Designing a minibinder against an HD domain-containing protein

The starting design is a 65-residue minibinder that lays two helices against an HD domain-containing protein from an unclassified Algoriphagus. Every structure and binding effect described here is computed, not measured.

Target: MKGYRTLRKLVLSELEENLPKSLTYHGIDHTLDVMQVCNQYIRREKISEKDRYLLRVGAIVHDMGFLKGPVNHEEVGAGMAESILQKLGVDQEDIDQIKGLVMATKIPQTPRNYLQRILCDADLDYLGREDYPEISEKLYAELKYMKVISNARQWKEVQIDFLKAHHYHTPFAKKNREPQKQIWLEKLLKS

Starting design: MSPSEAELMREAREYADRVREAMAEYEKSKKSKGNSKESRRLIFELFELMKKLFWLMLRFLLRSQ

Computed backbone of the complex, before any changes:
């Protein structure tokens, strides 16, 4: 998988240099988490060598557009990825698939193929994990700081409605993440 | 604060206004019974905007630290 290690190093170096290490889940830790989850799917599902490459690159670059700002970050990130991959000599068909992976992570998620379903589920894997409350509290603190969430009741209602609206796409996540997500939803409803 | 930090803070404040507007539309849709499809659409839009605001705040905090 030529070029992957070079791309990985470039993107992670940019994230580390431009984001505080003690900051929240959505910095380099989120990118690493998504990469780890994607690697779990790769090991579990006998995914082809080409598709492993596409998925791993997609995971690394999917939030890269935030380095330029929040406006259309998925589209910006797809363009940034394309520029780098072209310089690395990656075939345009593969680049187009990677751009599709990045675009699929935009909420609401409407993945159109299996790799896109994997990346979408990896991007929101934490909703069905034990560490959801910790990540949720970090989000709440930041949103309060920016004065877009006023109090815990408002944040609870937002979480409830998002968890209700969200559905995992892969068989693995439906079996192994959806039940824990429902436990979190039930706890929020009773709190 | 440097000029680039000031620009990031202005972007964050403008984007926070967009998020507050989306929050208000979402809350309004919840009060309108029988509007569940619209409320579902709006909660997704709200989360996408909140995700973007979260990333913008990280960039600002990084530069200000």
């Amino acid at each position: 998988m030529k070029g992957y290690r070079t791309l990985r190093k470039l993107v992670l170096s940019e994230l580390e240099e431009n984001l505080p290490k003690s900051l929240t889940y959505h910095g380099i830790d989120h990118t690493l988490d998504v990469m780890q989850v994607c690697n779990q799917y790769i090991r579990r599902e006998k995914i082809s060598e080409k598709d492993r490459y596409l998925l791993r690159v997609g995971a690394i670059v999917h939030d890269m557009g935030f380095l330029k700002g929040p406006v259309n970050h998925e589209e910006v990130g797809a363009g940034m990825a394309e520029s780098i991959l072209q310089k690395l000599g990656v075939d345009q068909e593969d680049i187009d698939q990677i751009k599709g992976l990045v675009m699929a992570t935009k909420i609401p998620q409407t993945p159109r193929n299996y790799l896109q379903r994997i990346l979408c589920d990896a991007d929101l894997d934490y909703l069905g994990r034990e560490d959801y409350p910790e990540i949720s509290e970090k989000l709440y603190a930041e949103l309060k700081y920016m004065k877009v969430i006023s109090n815990a009741r408002q944040w609870k209602e937002v979480q409830i409605d998002f968890l209700k609206a969200h559905h995992y796409h892969t068989p693995f996540a439906k079996k192994n993440r959806e039940p824990q997500k429902q436990i979190w939803l039930e706890k929020l409803l009773k709190s | 604060m440097s000029p680039s930090e000031a620009e990031l803070m202005r972007e964050a404040r403008e984007y926070a206004d967009r998020v507050r507007e989306a929050m208000a539309e979402y809350e309004k849709s919840k009060k309108s019974k029988g509007n569940s499809k619209e409320s579902r659409r709006l909660i997704f839009e709200l989360f996408e905007l909140m995700k973007k605001l979260f990333w913008l705040m990280l960039r600002f905090l990084l530069r200000s630290q």

The binder's first helix runs along target V148, I149 and V158. Its second helix supplies most of the interface, stretching from target F162 and A165 past F66 to L19. Each trial mutates the binder and is compared with the incumbent, the best design so far.

Trial 1. What does I43V+F47M+E48Y do to the starting design?

Prediction: It is strongly disfavored by the calculation. Binder I43 and F47 originally share target V158 and F162, while E48 hydrogen-bonds to the backbone of target I107. The mutant cannot be placed reliably, and no one mutation can be blamed.

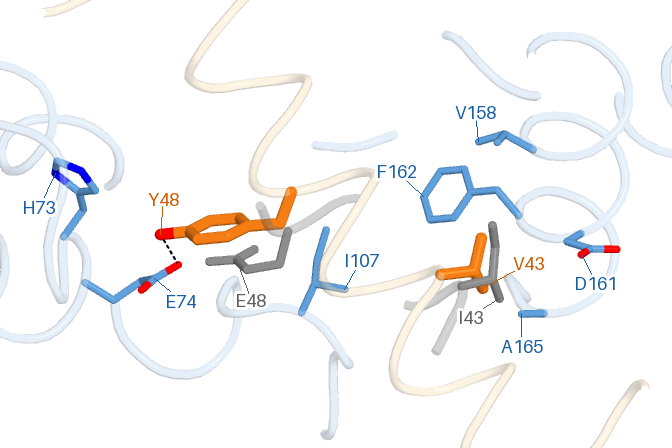
E48Y and I43V near target E74, I107, V158 and F162, with old side chains gray, new ones orange and target residues blue. The close-ups each come from a single predicted structure, whose polar contacts are dashed; the text goes by what most predictions agree on, which may be fewer bonds.

Trial 2. What happens with E48Y alone?

Prediction: The predicted effect is negative. Tyrosine removes a like-charge pairing with target E74, but the binder's position becomes uncertain. Glutamate's hydrogen bond to I107, or its smaller size, may matter more than the repulsion.

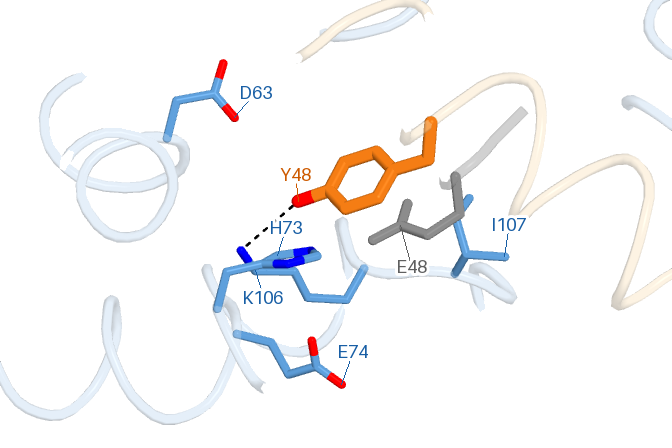
E48Y with target H73, E74 and I107.

Trial 3. How does W55M fare?

Prediction: It is predicted to destabilize the complex. On the second helix, tryptophan spans target G27, D63 and F66, whereas methionine reaches only F66. Binder L58 also loses target H26. A slender chain probably cannot fill the space of the broad ring.

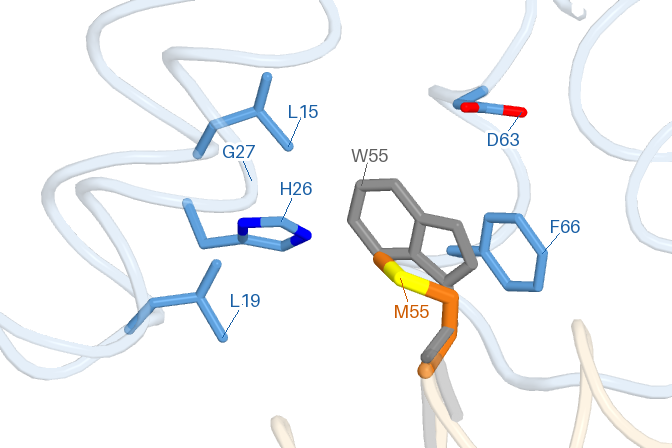
W55M with target G27, D63 and F66.

Trial 4. What is the effect of F47M by itself?

Prediction: The mutant is more likely to bind, by the model, and becomes the incumbent. Methionine keeps target F162 and trades V158 for I107, while binder K51 gains a hydrogen bond to the backbone of target T105. A flexible hydrophobic chain may fit this patch better than a rigid ring.

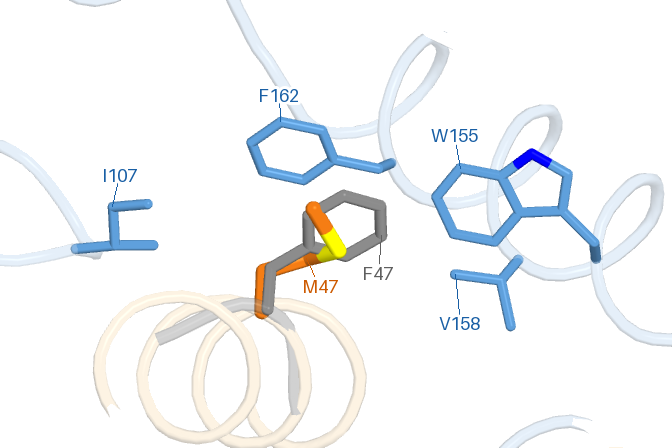
F47M with target I107, V158 and F162.

Trial 5. How does M23Q+E48H+Q65H compare with the incumbent?

Prediction: It is strongly disfavored, and no dependable arrangement emerges. Binder M23 lies against target I149, Q154 and V158, a largely hydrophobic spot that may suit glutamine poorly. The mutations also replace E48 beside target I107 and the terminal Q65, which hydrogen-bonds to the backbone of target N18.

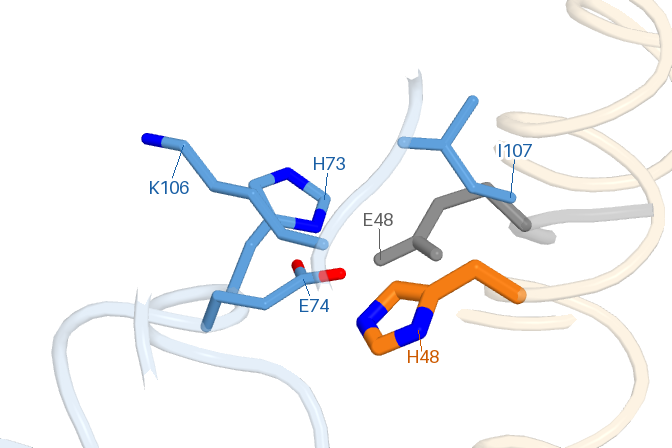
E48H with target H73, E74 and I107.

Trial 6. What follows from M23W+R59E+L62I?

Prediction: The predicted effect is strongly negative. W23 adds target L143 and V148 to methionine's contacts, and I62 shifts from target E17 and L19 to L23. E59 loses arginine's hydrogen bonds to the backbone of target F66 and G69, which may contribute, since glutamate cannot donate to carbonyls.

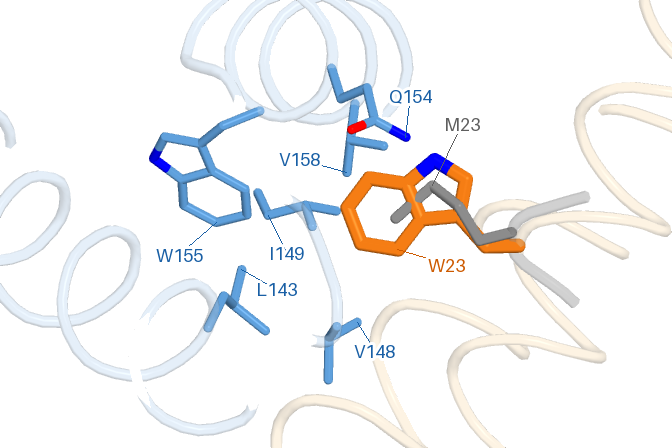
M23W with target L143, V148, I149 and V158.

Trial 7. What does E11Q do?

Prediction: It is disfavored by the calculation. Either side chain on this part of the first helix only grazes target P70. Elsewhere, binder M47 loses target I107, and K51 swaps T105 and E74 for D63 and D123. The contacts offer no clear explanation.

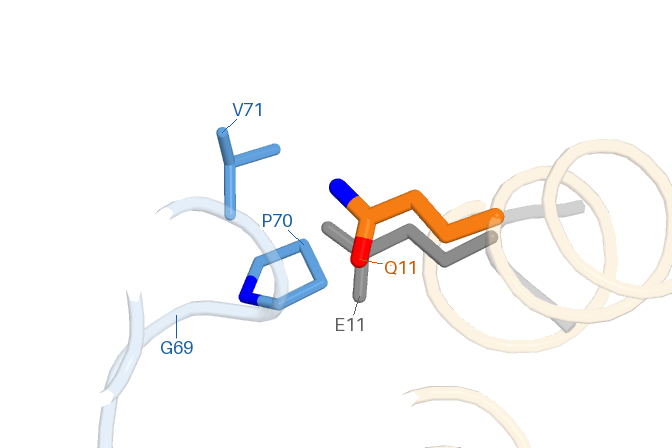
E11Q with target G69, P70 and V71.

Trial 8. How does R20Q+L53F+L61M fare?

Prediction: The mutant is much less likely to bind, by the model, and its placement is unresolved. In the incumbent, R20 hydrogen-bonds to the backbone of target M146 and K147, L53 touches M146 and V148, and L61 touches L19. The shorter glutamine may not reach that backbone.

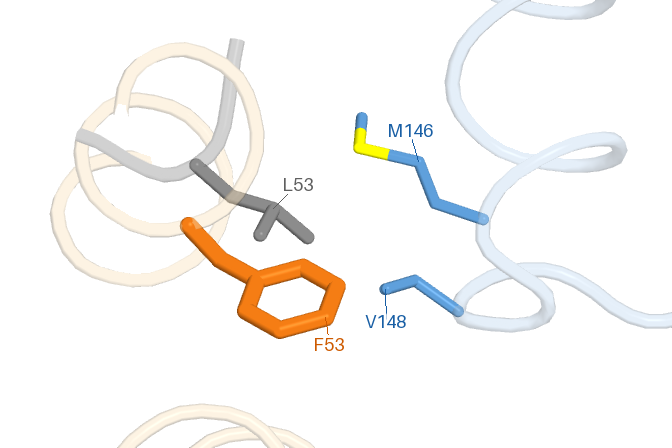
L53F with target M146 and V148.

Trial 9. What is the effect of Y26W+K52I+L62K?

Prediction: The combination is predicted to stabilize the complex and is carried forward. W26 lies across target E157, V158 and D161, keeping tyrosine's hydrogen bond to D161 but not to E157. Position 52 moves from target F66 to P70 and H73, ring surfaces that plausibly suit isoleucine. K62 gives up leucine's contact with target L19 and brushes the acidic E16 and E17. No mutation can be credited individually.

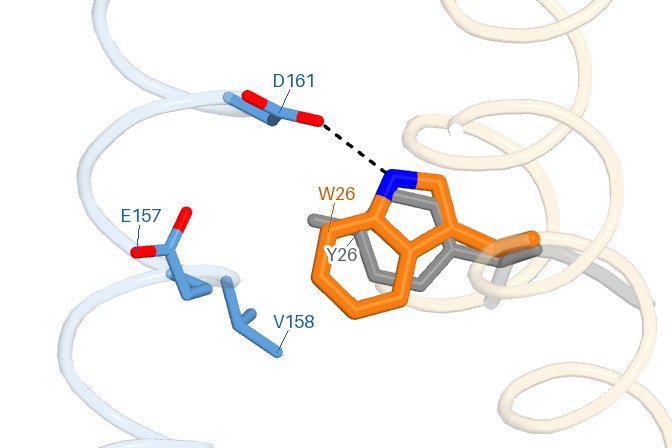
Y26W with target E157, V158 and D161.

Trial 10. What happens with R20N+L46E+L58I?

Prediction: It is strongly disfavored, and the binder docks differently. N20 loses arginine's backbone hydrogen bonds, position 46 moves from target V158 to V71, and position 58 leaves H26 to skim V158 and D161. A charge facing the hydrophobic V158 may help displace the binder.

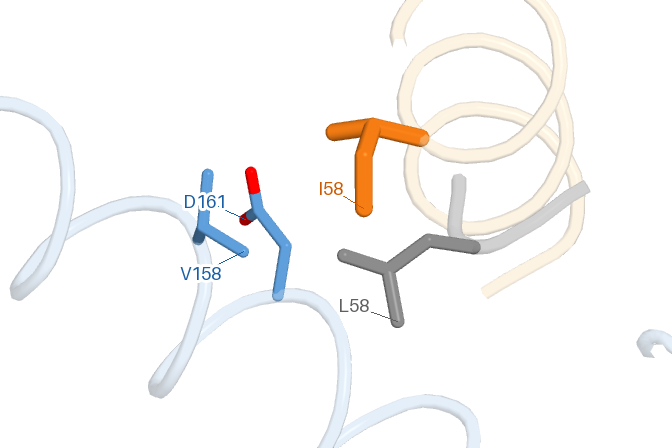
L58I with target V158 and D161, the old binder superimposed on the new pose.

Trial 11. How does R40F compare?

Prediction: The predicted effect is negative. Phenylalanine still touches target A165 but cannot make arginine's hydrogen bond to its backbone, a possible cause. Binder K51 also loses its salt bridge to target D123.

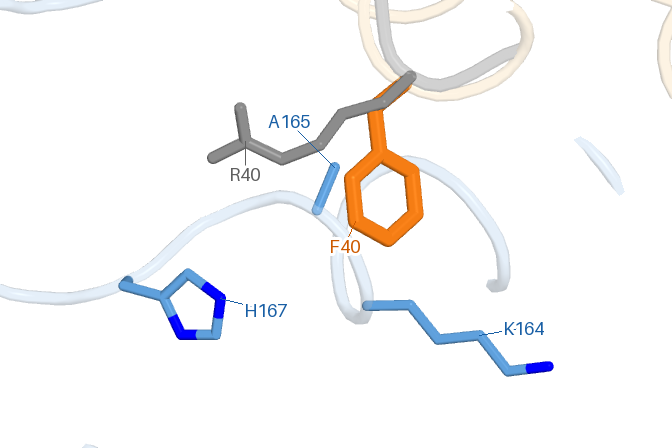
R40F with target K164, A165 and H167.

Trial 12. What does Y15L+R40K+F44Y do?

Prediction: It is predicted to destabilize the complex substantially. L15 retains little of tyrosine's contact with target P70. K40 loses the hydrogen bond to target A165, although Y44 forms one and keeps phenylalanine's hydrophobic contacts. Binder K51 trades target D63 and D123 for E74, so the cost may be spread widely.

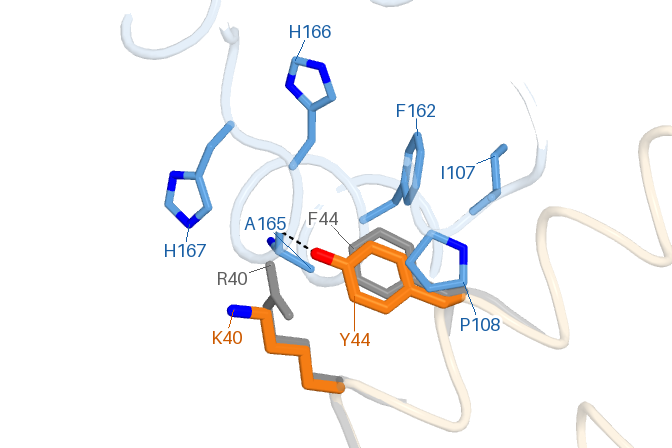
F44Y and R40K with target I107, P108, F162 and A165.

Trial 13. What follows from V19L+R40Y+F54Y?

Prediction: The calculation strongly disfavors it and finds no trustworthy fit. The incumbent has V19 against target V148, R40 at A165, and F54 among H26, L139, E142 and L143. Added bulk or a buried hydroxyl could be responsible, as could replacing the arginine.

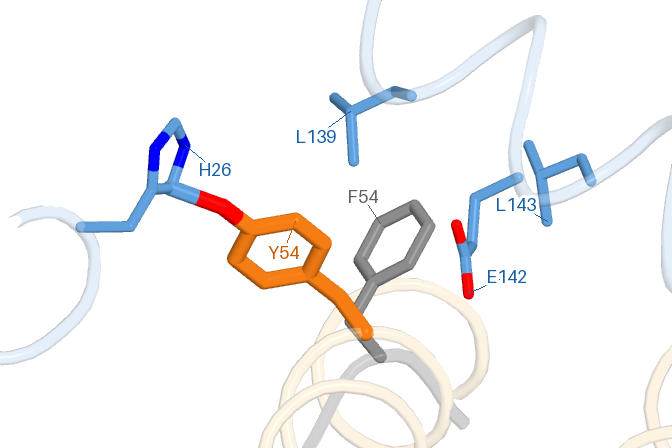
F54Y with target H26, L139, E142 and L143.

Trial 14. How does E11K+R59E+Q65M fare?

Prediction: The predicted effect is strongly negative. K11 loses glutamate's contact with target P70, and E59 loses arginine's light contact with target F66 through G69. Position 65 has no lasting contact in either form. These modest changes do not readily explain so large an effect.

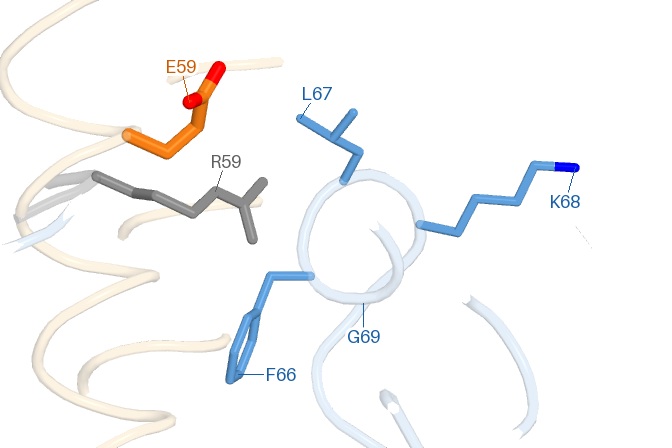
R59E with target F66, L67, K68 and G69.

Trial 15. What is the effect of W26L+R40W+K62H?

Prediction: The mutant is much less likely to bind, by the model. L26 only grazes target D161, losing tryptophan's hydrogen bond and its cover over E157 and V158. W40 touches target A165 without a hydrogen bond, and position 62 shifts from E16 and E17 to P20. This end of the interface probably loosens, since binder K30 and I43 also lose contacts.

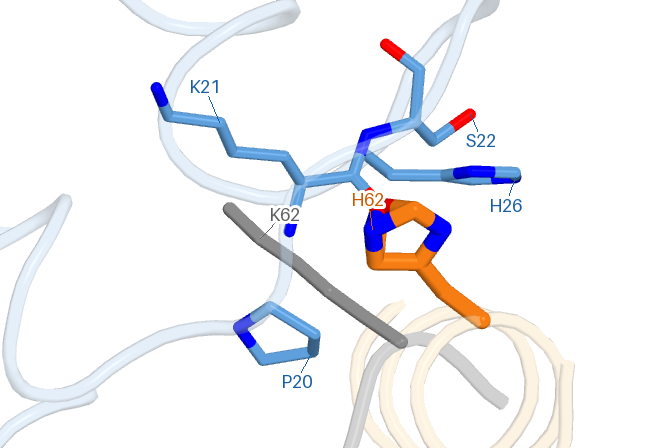
K62H with target P20, K21, S22 and H26, the old binder superimposed on the new pose.

Trial 16. What happens with L53F alone?

Prediction: It is disfavored by the calculation. Phenylalanine adds target L143 to leucine's contacts with M146 and V148, but binder R20 loses its hydrogen bond to M146 and binder M23 loses V158. The larger ring may nudge the first helix away.

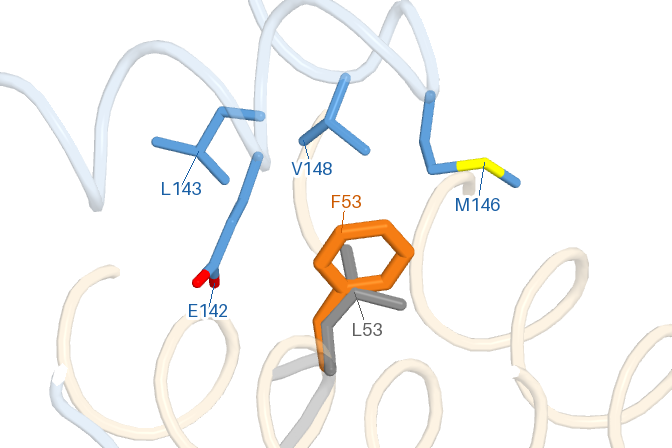
L53F with target L143, M146 and V148.

Trial 17. How does A12V+E27S+W55L compare?

Prediction: It is predicted to destabilize the complex markedly. Position 12 stays clear of the target, and S27 loses glutamate's hydrogen bond to target Q154. L55 keeps target H26 and F66 but loses L15, G27 and D63, echoing the shrunken contact of W55M.

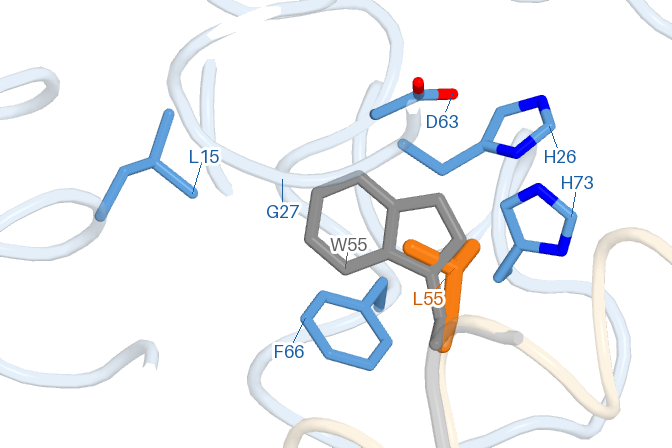
W55L with target L15, H26, G27, D63 and F66.

Trial 18. What does L58A do?

Prediction: It is favored by the calculation and becomes the incumbent. Leucine touches target H26, whereas alanine sits against P20. Binder A16 gains target M146 and binder M50 gains V158, though M23 loses Q154 and L56 loses P70. The small side chain may let the helices settle more comfortably.

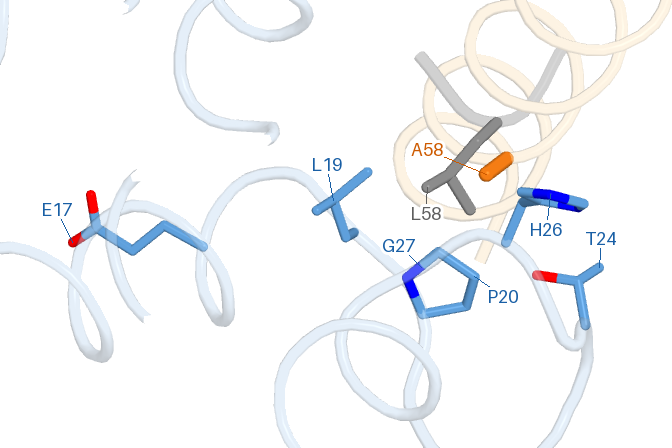
L58A with target L19, P20 and H26.

The best design overall carries Y26W+F47M+K52I+L58A+L62K. The calculation favors it strongly over the start and models its interface with confidence.

Final design: MSPSEAELMREAREYADRVREAMAEWEKSKKSKGNSKESRRLIFELMELMKILFWLMARFLKRSQ

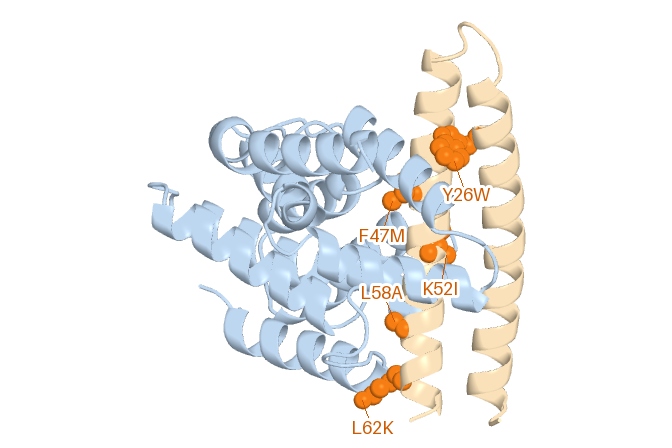
The final complex, with the target pale blue, the binder pale orange and side chains that differ from the start as orange spheres.

The predictions favor a binder with a fitted hydrophobic face: broad W55 against target G27, D63 and F66, flexible M47 against F162, leucine rather than phenylalanine at 53, and a small alanine at 58. Binder M23, I43, F44, L46 and F54 complete that face, though none is tested alone. W26, I52 and K62 are favored as a group.

Around that face, the predictions favor keeping R40 at the backbone of target A165 and glutamate at 48 and 11. The final model also has R20 and R59 hydrogen-bonded to the target backbone, and K51 paired with target D63 and D123. They argue against shrinking W55 or placing rings at 40, 48 or 53, and more tentatively, from combined mutations only, against shortening R20 or making 46 or 59 acidic.